Shaping a minibinder to a phage integrase domain

A tryptophan near the end of the target chain marked one edge of the binding site, a largely helical surface of nonpolar side chains interspersed with serines. The target was a phage integrase N-terminal SAM-like domain-containing protein from an unclassified Solibacillus, possibly just one domain of it. All structures and changes in binding described here were computed, not measured.

Target sequence: MTNHTSKYWISTHEAIPIQTRMILNEYLLSLKLANKAETTISKYRSILERFCSECLVPLSSLTSKDVLKWVNKFSIGKKESTMIIILSILSSFFKSCLAEDLWIVW

Starting binder sequence: MPPPLWALLIRLFMLFIEAIFLYREYVKQRESGNPAPTEELRRRVAQLKKEFQEAIQPLVEALKRRPDDDDDDDEAIRDFIRLLREAAA

Computed backbone of the complex, before any changes:
């Protein structure tokens, strides 16, 4: 039980506020239980860790303008294909948060 | 002049998350015992559905014209469109 930090469906990113990281980890677990490939989950975790560590607005009060601000900043120097993947990952994450009521607690 | 793929994707994405965040606020109000304004919600949803349908057709056309060698990136895009279409139903 001592190698929890090696699990690709768990974020331990310390810059992410604890409540947000708990929500992120519920989402990543849902991808694992849906049998998504390890490479897919690792990519989702990497992108969402970046978002959650850089956009510090709590998910319960996050607005579309907050998200757009981060997306515009992140897009600097990125290929369109990269940004398409980013938008897909964010969309999947926010839909899961709504469907599971992850962000209304607290 | 047709907008580039990126502009079409960001517009579609913004319409999608605006709807999601609207439903989040509705749920918060319902759980607090304050009923959300139903007519305003319906009007906002209808407007978002109209704008969503208008935004998705140019995107589908742009995707058909892509010279694409890597199905993994296309899979993510197709999953994105599928996710948004299902949520808009």
């Amino acid at each position: 039980m001592t190698n929890h930090t090696s699990k690709y469906w768990i974020s331990t990113h310390e810059a992410i506020p604890i409540q947000t990281r708990m929500i992120l980890n519920e989402y990543l677990l849902s991808l694992k239980l849906a049998n998504k490939a390890e490479t897919t989950i690792s990519k989702y975790r990497s992108i969402l860790e970046r978002f959650c560590s850089e956009c510090l607005v709590p998910l319960s009060s996050l607005t579309s303008k907050d998200v757009l601000k981060w997306v515009n900043k992140f897009s600097i120097g990125k290929k369109e294909s990269t940004m398409i993947i980013i938008l897909s990952i964010l969309s999947s994450f926010f839909k899961s948060c709504l469907a599971e009521d992850l962000w209304i607690v607290w | 002049m047709p907008p580039p793929l990126w502009a079409l994707l960001i517009r579609l994405f913004m319409l999608f998350i605006e709807a999601i965040f609207l439903y989040r606020e509705y749920v918060k109000q319902r759980e607090s015992g304050n009923p959300a304004p139903t007519e305003e919600l319906r009007r906002r949803v209808a407007q978002l559905k109209k704008e969503f349908q208008e935004a998705i057709q140019p995107l589908v056309e742009a995707l058909k014209r892509r010279p694409d060698d890597d199905d993994d990136d296309d899979e993510a895009i197709r999953d994105f469109i599928r996710l948004l279409r299902e949520a808009a139903a």

The 89-residue binder laid its first helix along the site, reaching that tryptophan, W103, while its third helix met target I84 through S92. Each variant was made from, and compared with, the best design so far, called the incumbent. Mutations always refer to the binder.

The first variant carried E18→P, where the glutamate had only grazed target S64. Following this mutation, predicted binding was reduced. The proline lay against target S64 and L68, but the pose shifted, and binder W6 and I10 left target L87. Proline lacks a backbone amide hydrogen and probably distorted the helix.

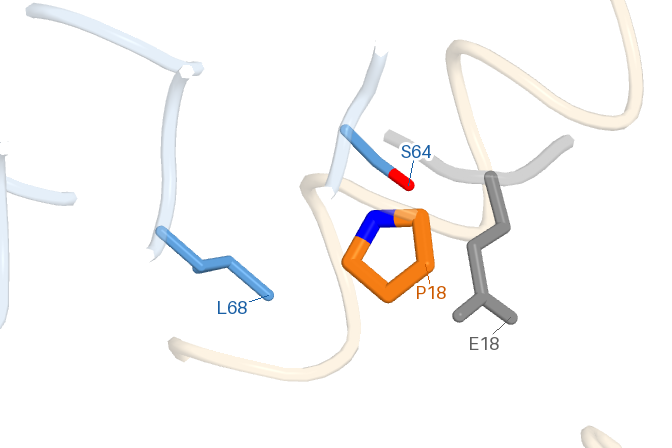
E18→P beside target S64 and L68, with the old side chain gray, the new one orange and target residues blue. Throughout, dashed lines are the polar contacts of just the one model drawn; the text goes by what most predictions agree on, which may be fewer bonds.

Next came F16→L and K28→R. F16 had rested on target S91, while K28 had touched target I104 and hydrogen-bonded to the S60 backbone. The computed consequence was a loss of binding. Leucine scarcely reached S91, and arginine kept the hydrogen bond but left I104. Binder R24 also lost its bond to S60, perhaps crowded by the arginine.

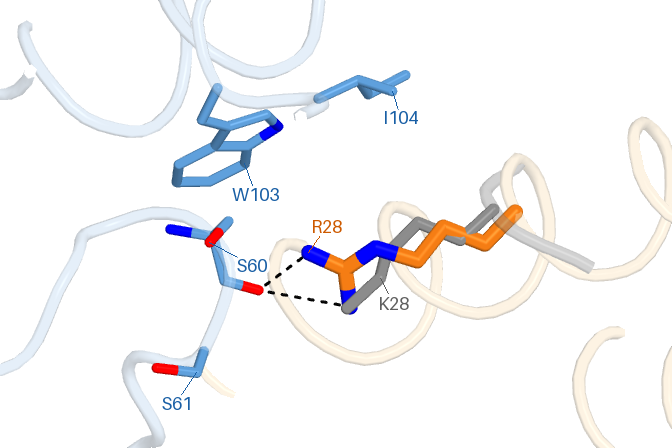
K28→R with target S60, S61, W103 and I104.

Another variant combined I20→A, E31→Q and L83→I. I20 had nestled among target F94, K95, L98 and W103, E31 had brushed I104, and L83 had touched S91 and S92. If these mutations were made, binding would probably be compromised. Positions 31 and 83 kept their contacts, but alanine reached only W103, making an underfilled hydrophobic patch the likeliest cause.

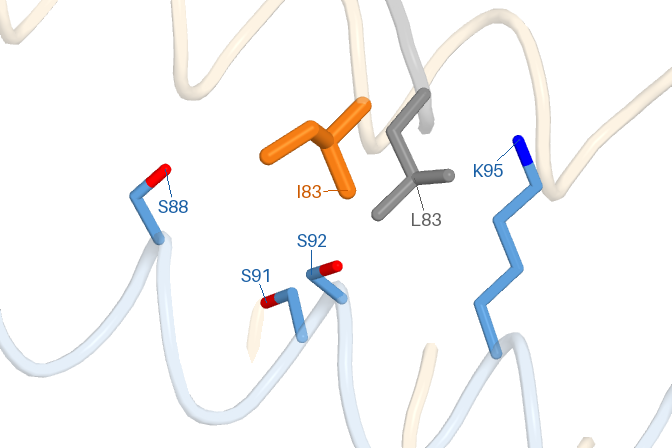
L83→I with target S88, S91, S92 and K95.

W6→F, K28→R and I77→V came together. W6 had covered target V71, M83 and L87, K28 had met S60 and I104, and I77 had touched I84. Afterward, modelled binding was reduced. Phenylalanine settled on target E80, M83 and I84, and valine kept I84. Again R28 left I104 and binder R24 lost its bond to S60, casting suspicion on the arginine without isolating it.

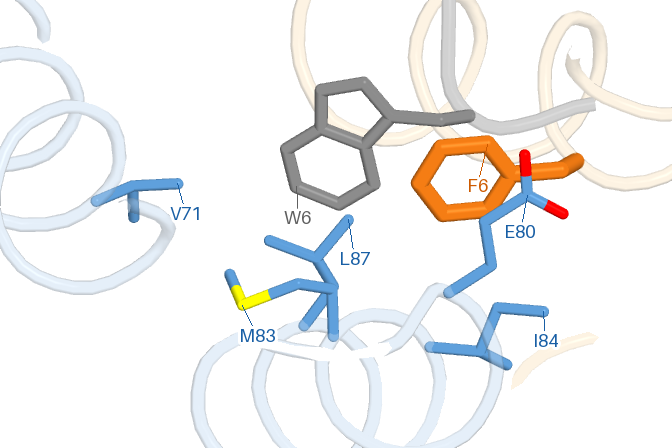
W6→F with target V71, E80, M83, I84 and L87.

I17→M replaced a side chain lying against target S64, V67 and F94. The predicted result was weaker binding. Methionine gave up V67, and binder F21 lost target F94. The flexible chain may have fitted less well among its neighbors in this design.

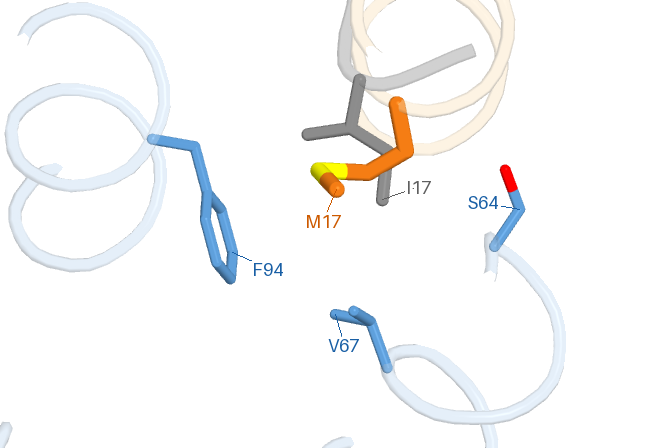
I17→M with target S64, V67 and F94.

L9→W and I17→Q altered the residues facing target I84 and target S64, V67 and F94, respectively. With both made, binding would probably be severely compromised. No reliable pose emerged, so new contacts could not be read. Excess bulk at 9 or a polar amide against nonpolar surface at 17 could have been responsible.

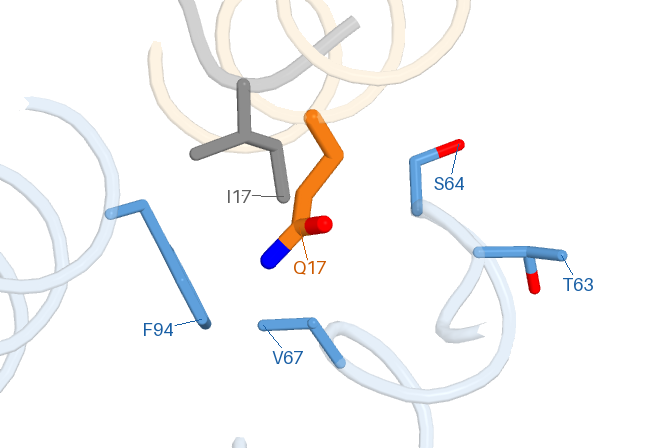
I17→Q overlaid with target T63, S64, V67 and F94.

D73→Y changed a third-helix aspartate that had barely reached target S81. Following this mutation, predicted binding was enhanced, and the variant became the incumbent. Tyrosine hydrogen-bonded to target E80 and lay across E80, S81 and I84, while the backbone of binder A87 gained a bond to target K95. A hydroxyl-bearing ring plausibly suited this partly nonpolar, partly acidic spot better than a carboxylate.

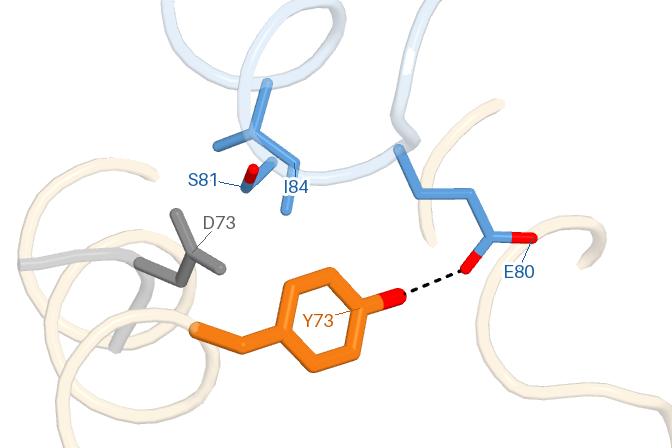
D73→Y overlaid with target E80, S81 and I84.

F80→Y added a hydroxyl to a ring then touching target I84, L87 and S88. The computed binding showed little difference, and the incumbent stayed. Tyrosine gained a hydrogen bond to target S91 but left I84, changes that may have cancelled.

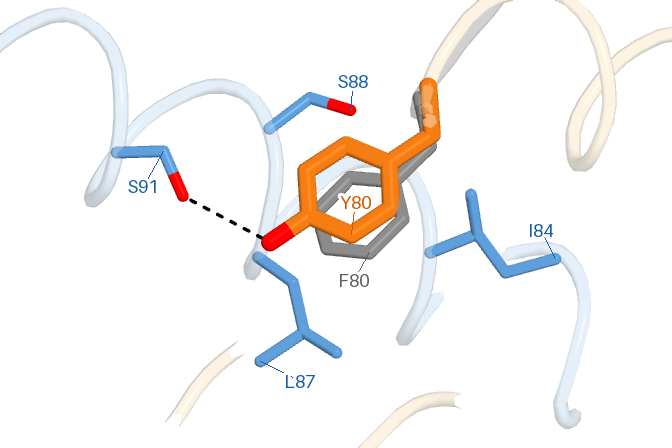
F80→Y with target I84, L87, S88 and S91.

F16→R and Y73→L replaced the rings on target S91 and on target E80, S81 and I84. If both were made, binding would probably suffer. Arginine found no lasting partner, and leucine retained only S81, losing the E80 hydrogen bond. Either vacated surface could have accounted for the decline.

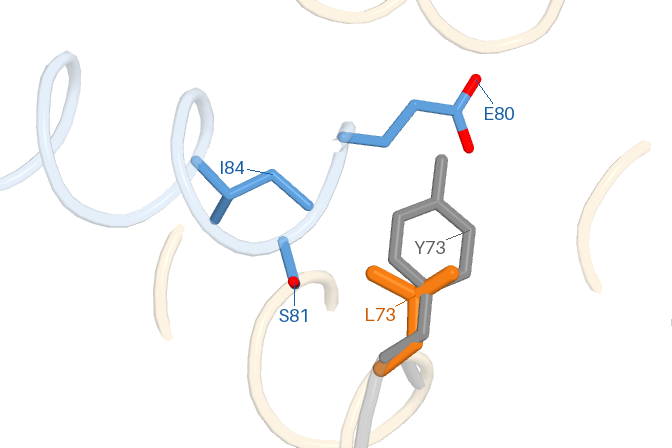
Y73→L with target E80, S81 and I84.

W6→F returned, paired with L83→Q. In the incumbent, W6 touched target E80, M83 and L87, and L83 touched S88. Following these mutations, modelled binding was enhanced, and both were carried forward. Phenylalanine kept E80 and M83, while glutamine hydrogen-bonded to both the side chain and backbone of target S88. Matching an amide to a serine was a plausible source of the gain, though neither mutation was tested alone.

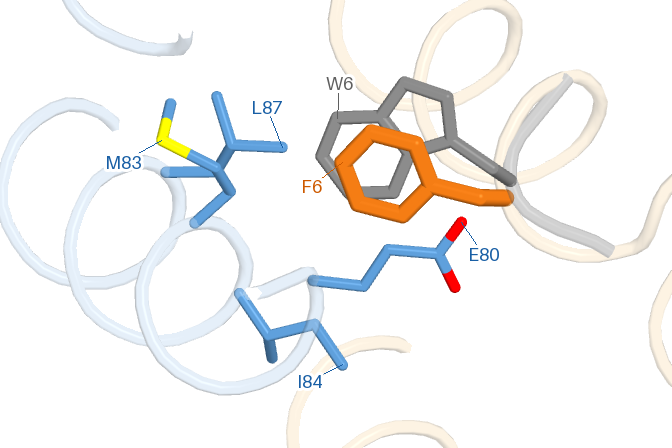
W6→F with target E80, M83, I84 and L87.

The reversal F6→W came with L9→R. F6 had rested on target E80 and M83, and L9 on I84. The predicted consequence was a large loss. Tryptophan regained target L87, and arginine kept I84 and formed a salt bridge with E80. However, binder Y73 lost E80 entirely and I77 left I84, suggesting that the salt bridge displaced more valuable contacts.

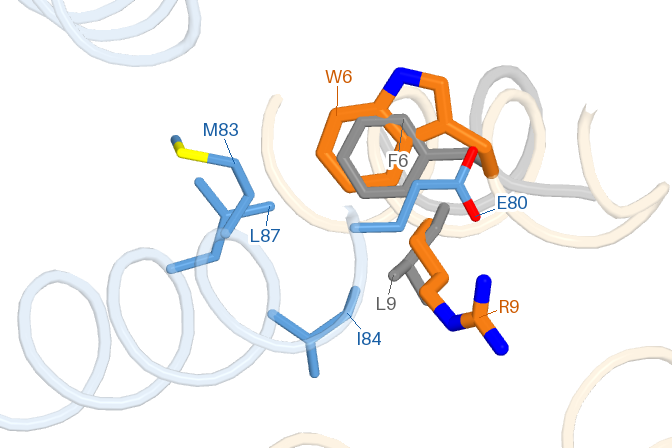
F6→W and L9→R with target E80, M83, I84 and L87.

E31→D, Y73→F and L84→H followed. E31 had no stable contact, Y73 held target E80, S81 and I84, and binder L84 skimmed target S91. With these mutations, binding would probably be much weaker. Aspartate remained unengaged and histidine hydrogen-bonded to S91, but phenylalanine lost E80, and binder A87 lost its bond to target K95. The missing hydroxyl was a likely contributor, although histidine might also have disturbed the binder's own packing.

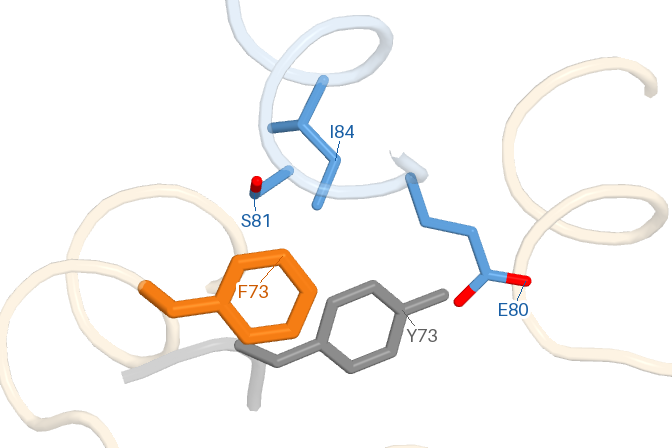
Y73→F with target E80, S81 and I84.

I20→K and A76→V changed the residue amid target F94, K95, L98 and W103 and a small one against target I84. Afterward, predicted binding was greatly reduced. Valine kept I84, but lysine reached only L98, and the bond from binder A87 to target K95 disappeared. A positive charge probably suited this hydrophobic patch poorly, especially beside K95.

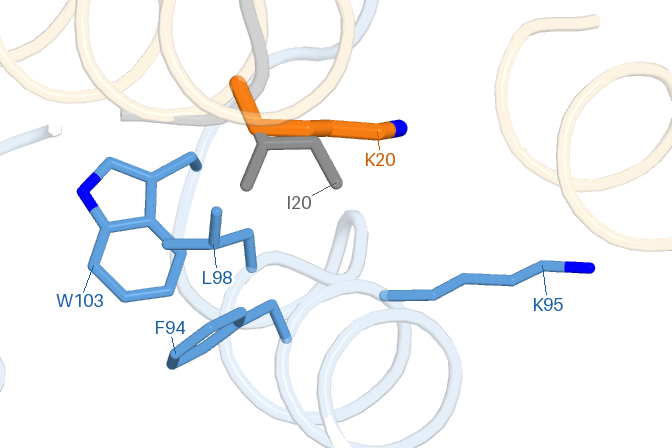
I20→K with target F94, K95, L98 and W103.

A87→Y enlarged a residue that touched target K95 and hydrogen-bonded to it through its backbone. The modelled effect was a loss of binding. Tyrosine still touched K95, but the bond was gone, perhaps because the ring obstructed the lysine's approach.

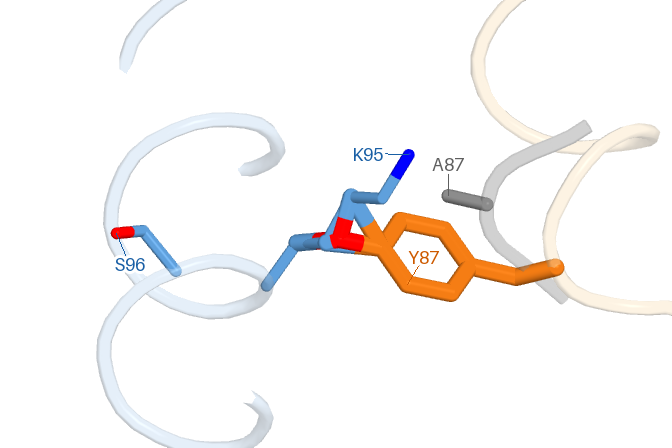
A87→Y with target K95 and S96.

F80→Y reappeared alongside T38→A and R65→E. F80 touched target I84, L87 and S88, whereas the other two, in the second helix, had no stable target contacts. If all three were made, binding would probably improve, so this variant became the incumbent. Tyrosine again traded I84 for a bond to S91, binder V27 regained target I104, and positions 38 and 65 stayed unengaged. Because F80→Y alone had changed little earlier, the contacts did not clearly explain the gain.

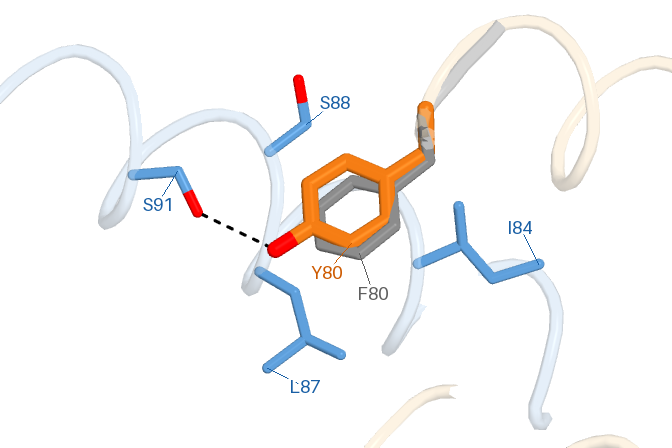
F80→Y with target I84, L87, S88 and S91.

F16→Y modified the ring resting on target S91. Following this mutation, predicted binding was essentially unaltered, and the incumbent stayed. Tyrosine kept the same contact, its hydroxyl apparently finding no target partner.

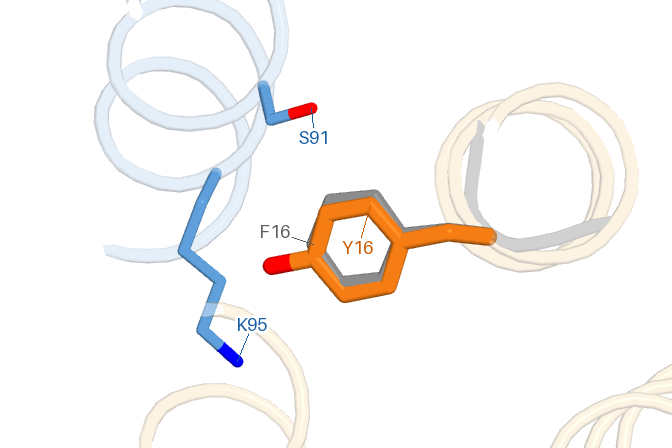
F16→Y with target S91 and K95.

I17→M was revisited, with the isoleucine now touching target S64 and V67. The computed outcome was about the same binding, and the mutation was not kept. Methionine moved onto target S91 and F94, and binder F13 gained target V71. Its earlier penalty thus seemed to depend on the surrounding design.

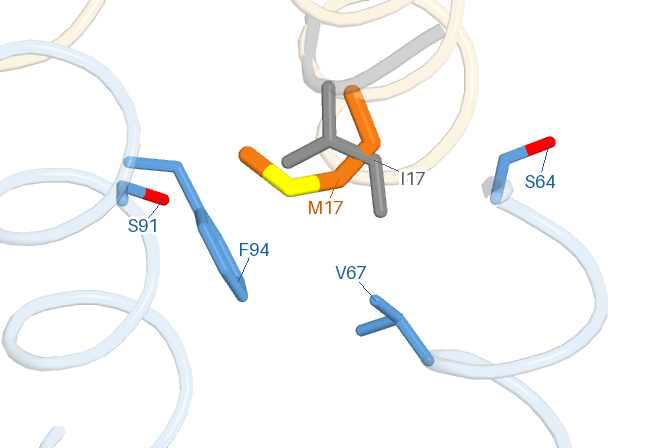
I17→M with target S64, V67, S91 and F94.

The best design carried W6→F, T38→A, R65→E, D73→Y, F80→Y and L83→Q. Its interface was modelled with confidence, and its predicted binding was far better than the starting binder's.

Final binder sequence: MPPPLFALLIRLFMLFIEAIFLYREYVKQRESGNPAPAEELRRRVAQLKKEFQEAIQPLVEALKERPDDDDDYDEAIRDYIRQLREAAA

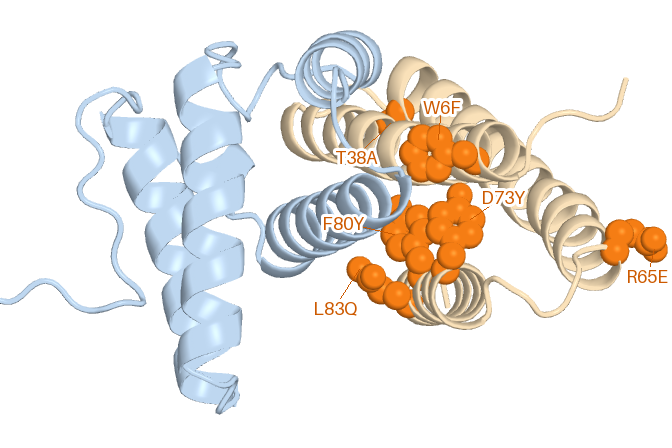
The final complex, with the target pale blue, the binder pale orange and side chains differing from the start as orange spheres.

Overall, the predictions favored a nonpolar first-helix face: F6 on target M83, L9 on I84, I17 on V67, I20 among F94, L98 and W103, and an aromatic ring at 16 on S91. Binder F13 and F21, never varied, covered target L87, V67 and W103, while R24 and K28 bonded to the backbone of the target loop around S60. On the third helix, they favored side chains that both packed and hydrogen-bonded, most clearly Y73 at target E80 and less certainly Q83 at S88 and Y80 at S91, with a small residue at 87 beside K95.

The predictions disfavored proline at 18 and tyrosine at 87. Combined mutations also argued, less directly, against bulk or charge at 9, polarity at 17, a small or charged residue at 20, arginine at 28 and removal of the hydroxyl at 73.